A binder for this site has to cover exposed aromatic and methionine side chains while also accommodating the charged arginines among them. The site is a patch of strands and loops on a gliding motility-associated C-terminal domain-containing protein from Aquirufa, and the sequence here may be just one domain of that protein.

Target: MFLTNTLLISRLTYPSLTRVKSFLLLVFLLGTYVSSWAQCPVWVATEKKVVVFSPNRLIGEPYPNPIPIPVNGAQNADIKWTWTLAGTNRGQEIGVTDSTRLNTTFDIQKIIQSHQDLEGTSFTLTYFITGVGKDATTGQPCQSFATIDVVVLVKIHPYNAITPNSDDTNDEWFIDYLYNYPDANIVIFDRWGQPVFESTGYQYEEKPFKGKFNGKDLPSGTYMYRITPSEEYGTIYGNLTIVR

Starting minibinder, 75 residues long: MKEYEITVPKKHFDLLNFERMTFIAKYDLDQDGVDVSNIKAEKAEPDKDDPNKLLLFLKDQKTDQKYKITYKKQQ

In silico complex, binder last:
Amino acid sequence: MFLTNTLLISRLTYPSLTRVKSFLLLVFLLGTYVSSWAQCPVWVATEKKVVVFSPNRLIGEPYPNPIPIPVNGAQNADIKWTWTLAGTNRGQEIGVTDSTRLNTTFDIQKIIQSHQDLEGTSFTLTYFITGVGKDATTGQPCQSFATIDVVVLVKIHPYNAITPNSDDTNDEWFIDYLYNYPDANIVIFDRWGQPVFESTGYQYEEKPFKGKFNGKDLPSGTYMYRITPSEEYGTIYGNLTIVR
Amino acid sequence: MKEYEITVPKKHFDLLNFERMTFIAKYDLDQDGVDVSNIKAEKAEPDKDDPNKLLLFLKDQKTDQKYKITYKKQQ
């Protein structure tokens, strides 16, 4: 009883399989169905996504590239593996180092070189990894596939100081590449842990931090910021010095 | 054990809790050049003899260095 509950929820959503016939066959042929699945040697599984940080040309930081794509699968040499990128035509650059190997790496430079407008931006690439082999019992082709998102993030660069007693220069806190993260959460705390500024990435463009709280100038000193650009990015902390 | 004392303005002292005390401690340690990345607060308690003081105990999980921070209410 509970075995059918464990299995049936994950296996009973097959469209176009002659729906009435499929239901009756599933109940009647459960043992045969299980045996058929056990015969295909091809399997692949991935994490749902992997996060990769793109280089910031303006910052010039070194970055790891290429990055291994986290995937597990059958290691049989007879399996033909193929990586494809959603939304690309045949022959287009897809940014993996070897599209015919299960264990390959992602090379962000290949993507940026073929799409220079993506430099300095955050984006997501959806990959398919497909393995084709033969069913051990029937000899017929069988396959397995998985999807993985490569989430490419640009590191933001919060400046570490402002001088709000100047004219238009250095009066506002600059956060380079923040425009990539309209839903970012931005908080500045004083040394006592009191929030003195809160914003989102979208709101920040119109109302940047200028060293004021409740309409009054904040004292000179060191403050702490907390920024969460996105869920995938995580949270960063740092110091912001107000110099007057 | 390294000991620090921080004088806290009255309005901020009245709002202290474990999270804020931990924040303030790491802030001051960081400003003093201490690597705070492995420091965790272990407990907070009132001072036994002075109601205008709170204590926080922290430990660097990497080095086992212990810290005692005294928060003194500014009068």

All structures and outcomes here are computed predictions, and none has been measured.

At the start, binder residues Ile6, Val8, Pro9, His12, Phe23 and Ile24 gather around the target's loop residue Trp192. The binder's second helix also reaches the target's Phe189, Arg191, Gly193, Thr222, Met224 and Asn239. Each variant is made from the best design so far, called the working design, and compared with it.

What does mutating valine 36 to leucine do in a binder loop? The variant comes out ahead in the prediction and becomes the working design. Neither side chain makes lasting contact with the target, so the contacts do not explain the gain.

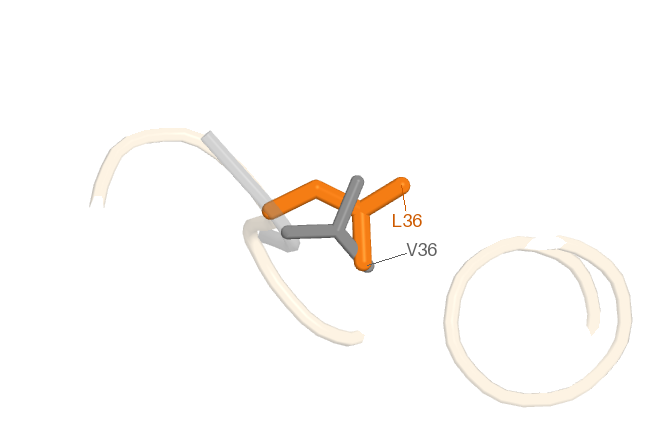
Valine 36 to leucine, with the old binder laid onto the new pose, shows the old side chain in gray and the new in orange, while target residues, blue in other close-ups, are too distant to draw. Here and below, any dashes link polar atoms that lie close in one sampled model; the discussion ignores those that don't recur across predictions.

How does valine 8 to methionine fare in the binder's first strand? It falls far behind in the prediction. Valine rests against the target's Trp192, whereas the methionine variant has no reliable placement on the target. A short, branched side chain may fit here better than a long, flexible one.

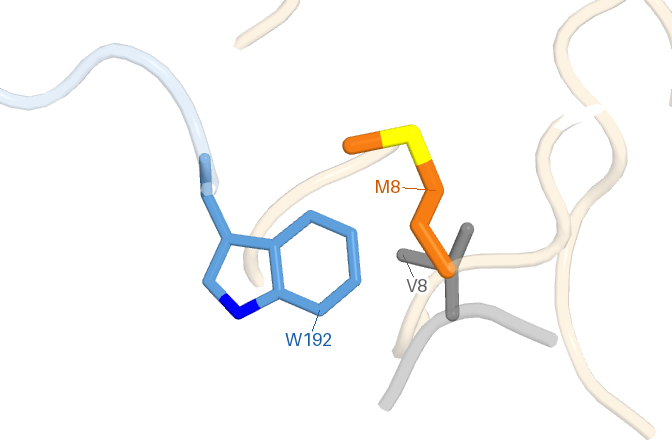
Valine 8 to methionine is shown beside the target's Trp192.

What follows from histidine 12 to phenylalanine, in the binder's first helix? The prediction puts this variant far behind. Histidine lies against the target's Trp192, and with phenylalanine no convincing complex emerges. An aromatic ring alone seems insufficient, and histidine's polar nitrogens may matter.

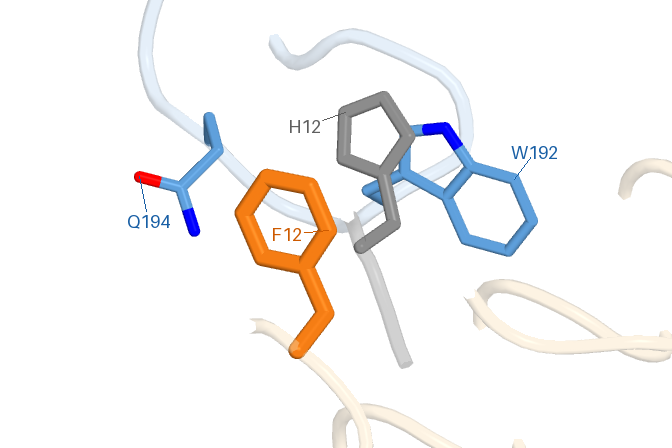
Histidine 12 to phenylalanine appears with the target's Trp192 and Gln194.

In the binder's second helix, what is the effect of phenylalanine 23 to glutamate? This variant comes out far behind in the prediction. The phenylalanine touches the target's Phe189, Arg191, Trp192, Gly193 and Met224, while glutamate leaves the binder's position uncertain. The likely cost is replacing a broad nonpolar contact with a charge that prefers water.

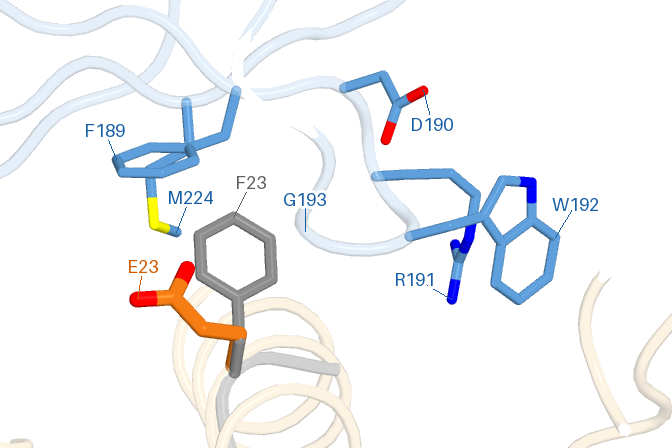
Phenylalanine 23 to glutamate is laid onto the earlier pose, among target residues including Phe189, Trp192 and Met224.

What happens on mutating proline 9 to isoleucine, in the loop after the binder's first strand? In the prediction, the variant trails far behind. Proline sits against the target's Trp192, and its replacement yields no trustworthy docked arrangement. Both residues are nonpolar, which suggests that proline's ring shape or its restraint of the backbone is what counts.

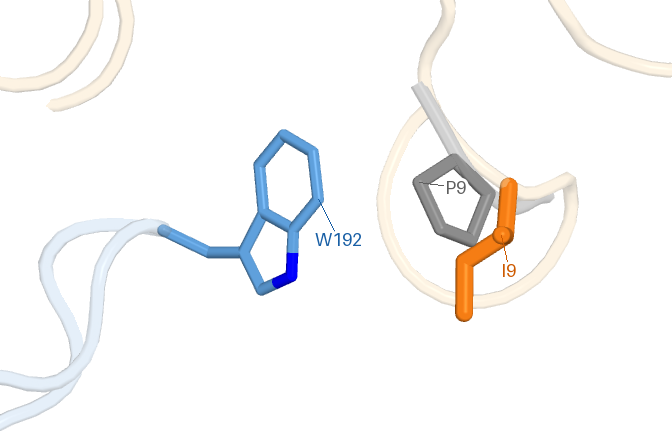
Proline 9 to isoleucine is overlaid on the earlier pose next to the target's Trp192.

How does lysine 26 to phenylalanine, in the binder's second helix, compare? It comes out ahead in the prediction and joins Leu36 in the working design. Lysine has no stable partner on the target, but phenylalanine meets Tyr237, plausibly extending the interface by covering an aromatic surface. The binder's Glu19 also gains a salt bridge to the target's Arg226, and its Asp30 now touches the target's Met224. Binder Phe23, meanwhile, loses contact with target Trp192.

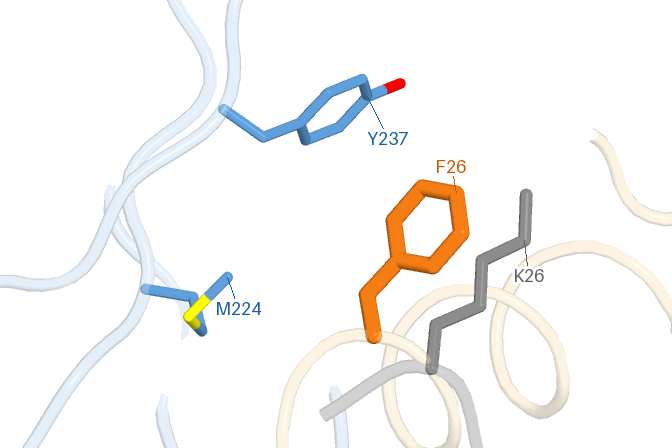
Lysine 26 to phenylalanine is drawn with the target's Met224 and Tyr237.

What about tyrosine 27 to glutamate, at the next binder position? The mutation leaves the design far behind in the prediction. Tyrosine spans the target's Arg191, Thr222 and Met224, and the glutamate variant cannot be placed with confidence. Glutamate could in principle pair with the arginine, but that apparently cannot replace the ring's broad surface.

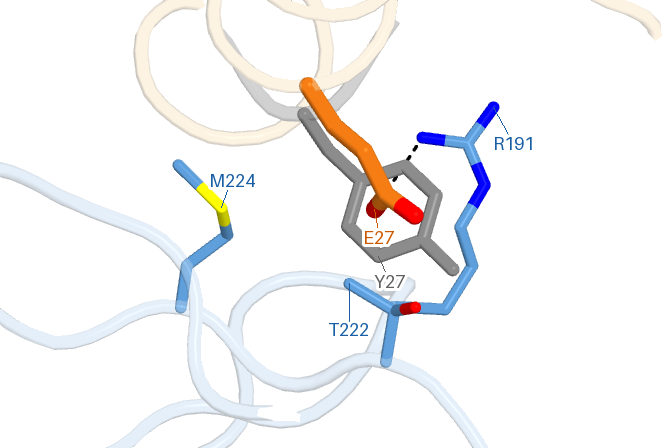
Tyrosine 27 to glutamate is seen with the target's Arg191, Thr222 and Met224.

Where does threonine 7 to isoleucine, in the binder's first strand, leave the design? It comes out about level in the prediction, so threonine stays. Either residue only grazes the target's Trp192, so the added nonpolar surface probably has little to cover.

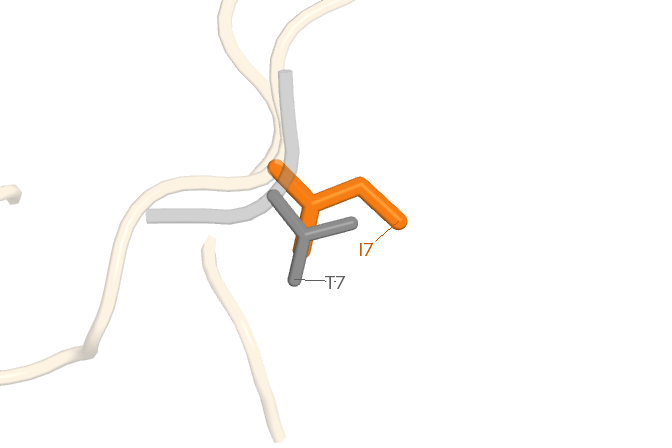
Threonine 7 to isoleucine is shown with no target residue near enough to draw.

What does histidine 12 to tryptophan do in the binder's first helix? The variant lands behind in the prediction. Tryptophan keeps the contact with the target's Trp192 and adds one with Gln194, while the binder's Arg20 gains a hydrogen bond to the Trp192 backbone. These additions do not explain the setback. Since phenylalanine also trails, a small, polar ring may suit this position best.

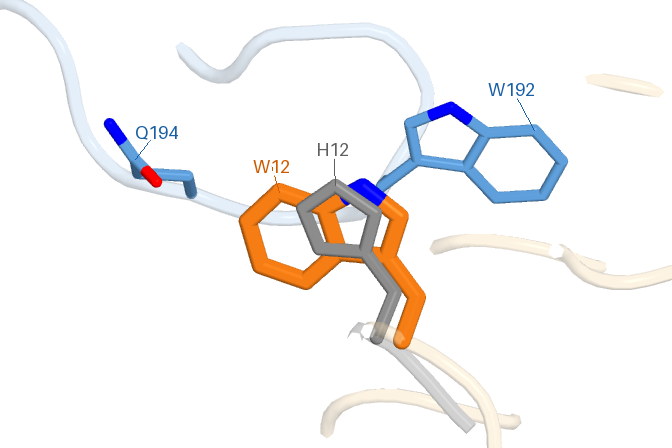
Histidine 12 to tryptophan is pictured with the target's Trp192 and Gln194.

How does the binder's second helix respond to phenylalanine 23 to methionine? This variant comes out far ahead in the prediction, and Met23 enters the working design. Phenylalanine contacts the target's Phe189, Gly193 and Met224, whereas methionine lies against Phe189 and Tyr237. In addition, binder Glu19 settles against target Phe189, and binder Ile24 against target Arg191. Unlike glutamate, methionine keeps the position nonpolar, and its flexibility may let the helix seat better than a rigid ring allows.

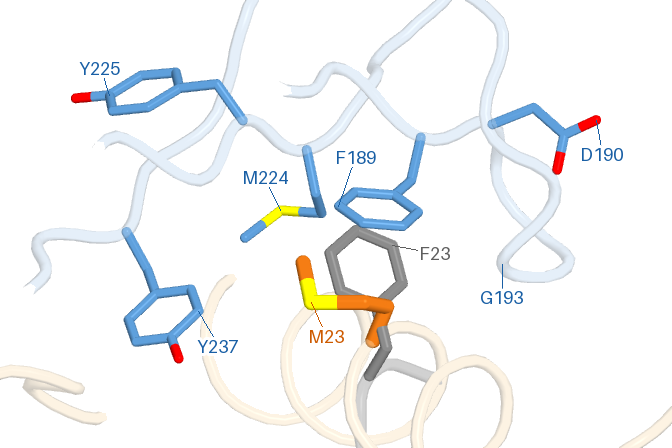
Phenylalanine 23 to methionine is shown among target residues including Phe189, Gly193, Met224 and Tyr237.

With Phe26 and Met23 now in the binder, how does proline 9 to isoleucine fare? It comes out behind in the prediction. This time a complex can be modelled, and isoleucine fails to keep proline's hold on the target's Trp192. The binder's Val8 also loses Trp192, and the target's Arg191 loses both its contact with binder Ile24 and its salt bridge with binder Asp28. Binder Met23 does gain target Met224, but the spread of losses suggests that proline helps position more than its own loop.

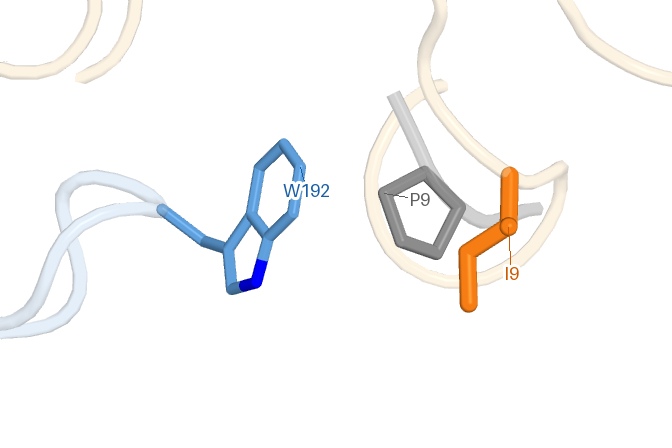
Proline 9 to isoleucine appears beside the target's Trp192.

What results from isoleucine 24 to proline, within the binder's second helix? The prediction places it far behind. Isoleucine leans on the target's Arg191 and Trp192, while proline touches Trp192 and Gly193 and hydrogen-bonds through its backbone to Arg191. Binder Met23 gains target Met224, but binder Glu19 loses the target's Phe189 and Arg226, and binder Arg20 loses Gly193. Proline lacks the amide hydrogen that a helix relies on, so distortion of the helix is a reasonable explanation.

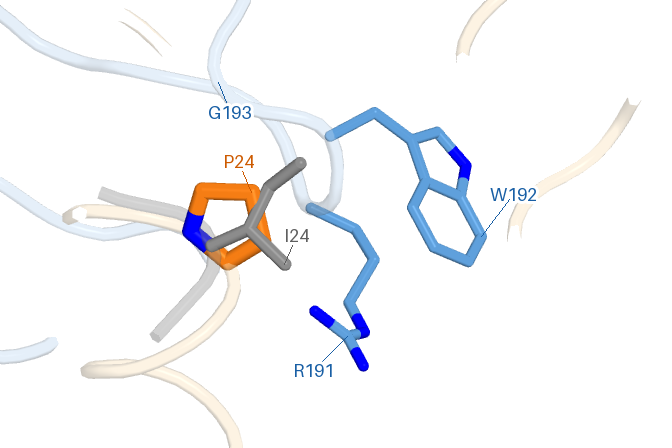
Isoleucine 24 to proline is drawn with the target's Arg191, Trp192 and Gly193.

How does tyrosine 27 to isoleucine compare, further along that helix? It falls behind in the prediction. Isoleucine retains the target's Arg191 and Met224 but not Thr222. Nearby, binder Ile24 gains a backbone hydrogen bond to Arg191, binder Phe26 takes over from Asp30 against Met224, and binder Glu19 loses the target's Phe189. A smaller nonpolar side chain seems to do only part of the ring's job.

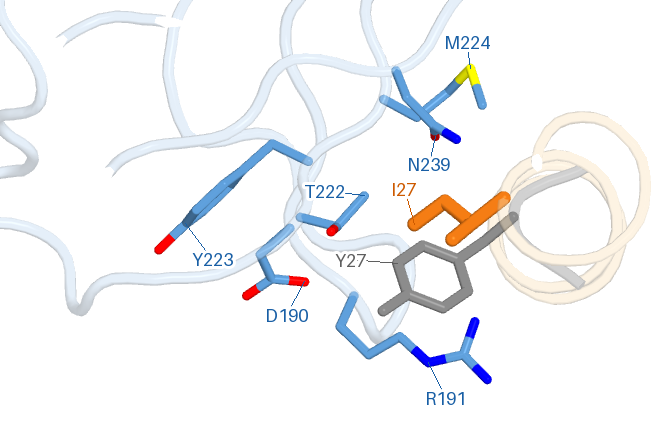
Tyrosine 27 to isoleucine is seen among target residues including Arg191, Thr222 and Met224.

What is the effect of phenylalanine 26 to glutamine in the same helix? The variant ends up far behind in the prediction. Glutamine still touches the target's Tyr237, although binder Asp30 loses its contact with target Met224. With lysine and glutamine both trailing phenylalanine, the benefit probably depends on presenting a nonpolar, perhaps specifically aromatic, face to that tyrosine.

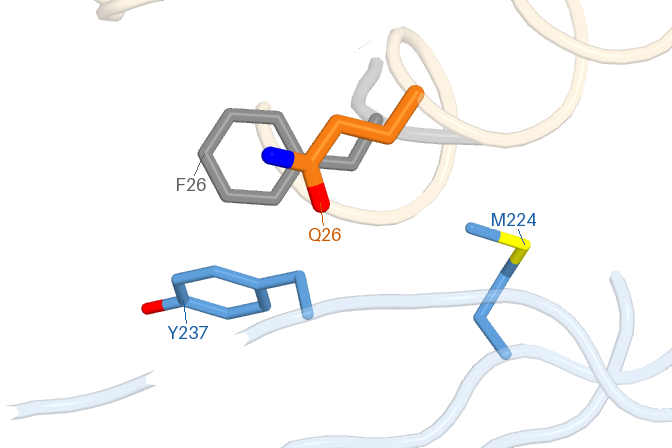
Phenylalanine 26 to glutamine is pictured with the target's Met224 and Tyr237.

What does mutating the binder's tyrosine 27 to tryptophan do? The prediction puts it neither ahead nor behind to any clear degree, and tyrosine is kept. Tryptophan covers the same target residues, Arg191, Thr222 and Met224, and adds a hydrogen bond to the Thr222 backbone. Set beside glutamate and isoleucine, this suggests that a large aromatic surface matters more than the extra bond.

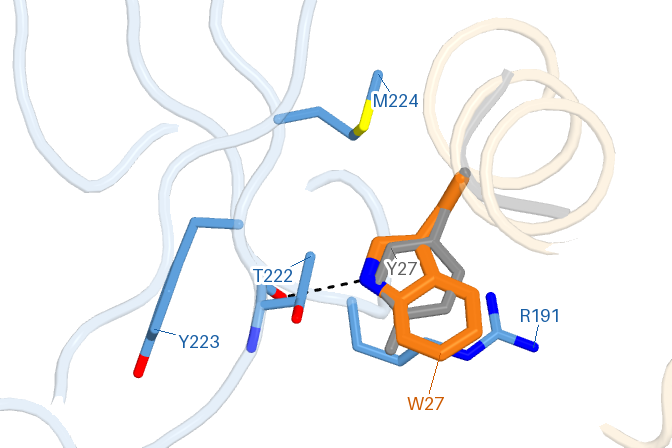
Tyrosine 27 to tryptophan appears with the target's Arg191, Thr222, Tyr223 and Met224.

The best design overall combines valine 36 to leucine, lysine 26 to phenylalanine and phenylalanine 23 to methionine. It comes out far ahead of the start in the prediction, with a confidently modelled interface.

Its sequence: MKEYEITVPKKHFDLLNFERMTMIAFYDLDQDGVDLSNIKAEKAEPDKDDPNKLLLFLKDQKTDQKYKITYKKQQ

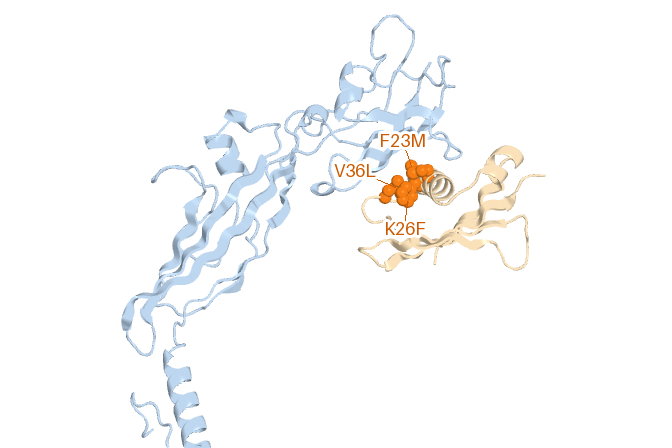
The whole final complex shows the target in pale blue and the binder in pale orange, with side chains that differ from the start as orange spheres.

Against this target, the predictions favor a binder that surrounds the target's Trp192 with compact side chains: valine at binder position 8, proline at 9, histidine at 12 and isoleucine at 24. Along the binder's second helix, they favor a flexible nonpolar residue at 23 against the target's Phe189 and Tyr237, phenylalanine at 26 against Tyr237, and a large aromatic at 27 across Arg191, Thr222 and Met224. Leucine is preferred to valine at binder position 36, away from the contacts.

Polar pairs complete the modelled interface, although no variant tests them directly. Binder Glu19 and Asp28 form salt bridges with target Arg226 and Arg191, respectively, and binder Asp30 hydrogen-bonds to target Asn239.

In the binder, the predictions disfavor glutamate at 23 or 27, a smaller side chain at 27, polar residues at 26, bulkier ones at 8 or 12, replacement of Pro9, and proline inside the helix at 24.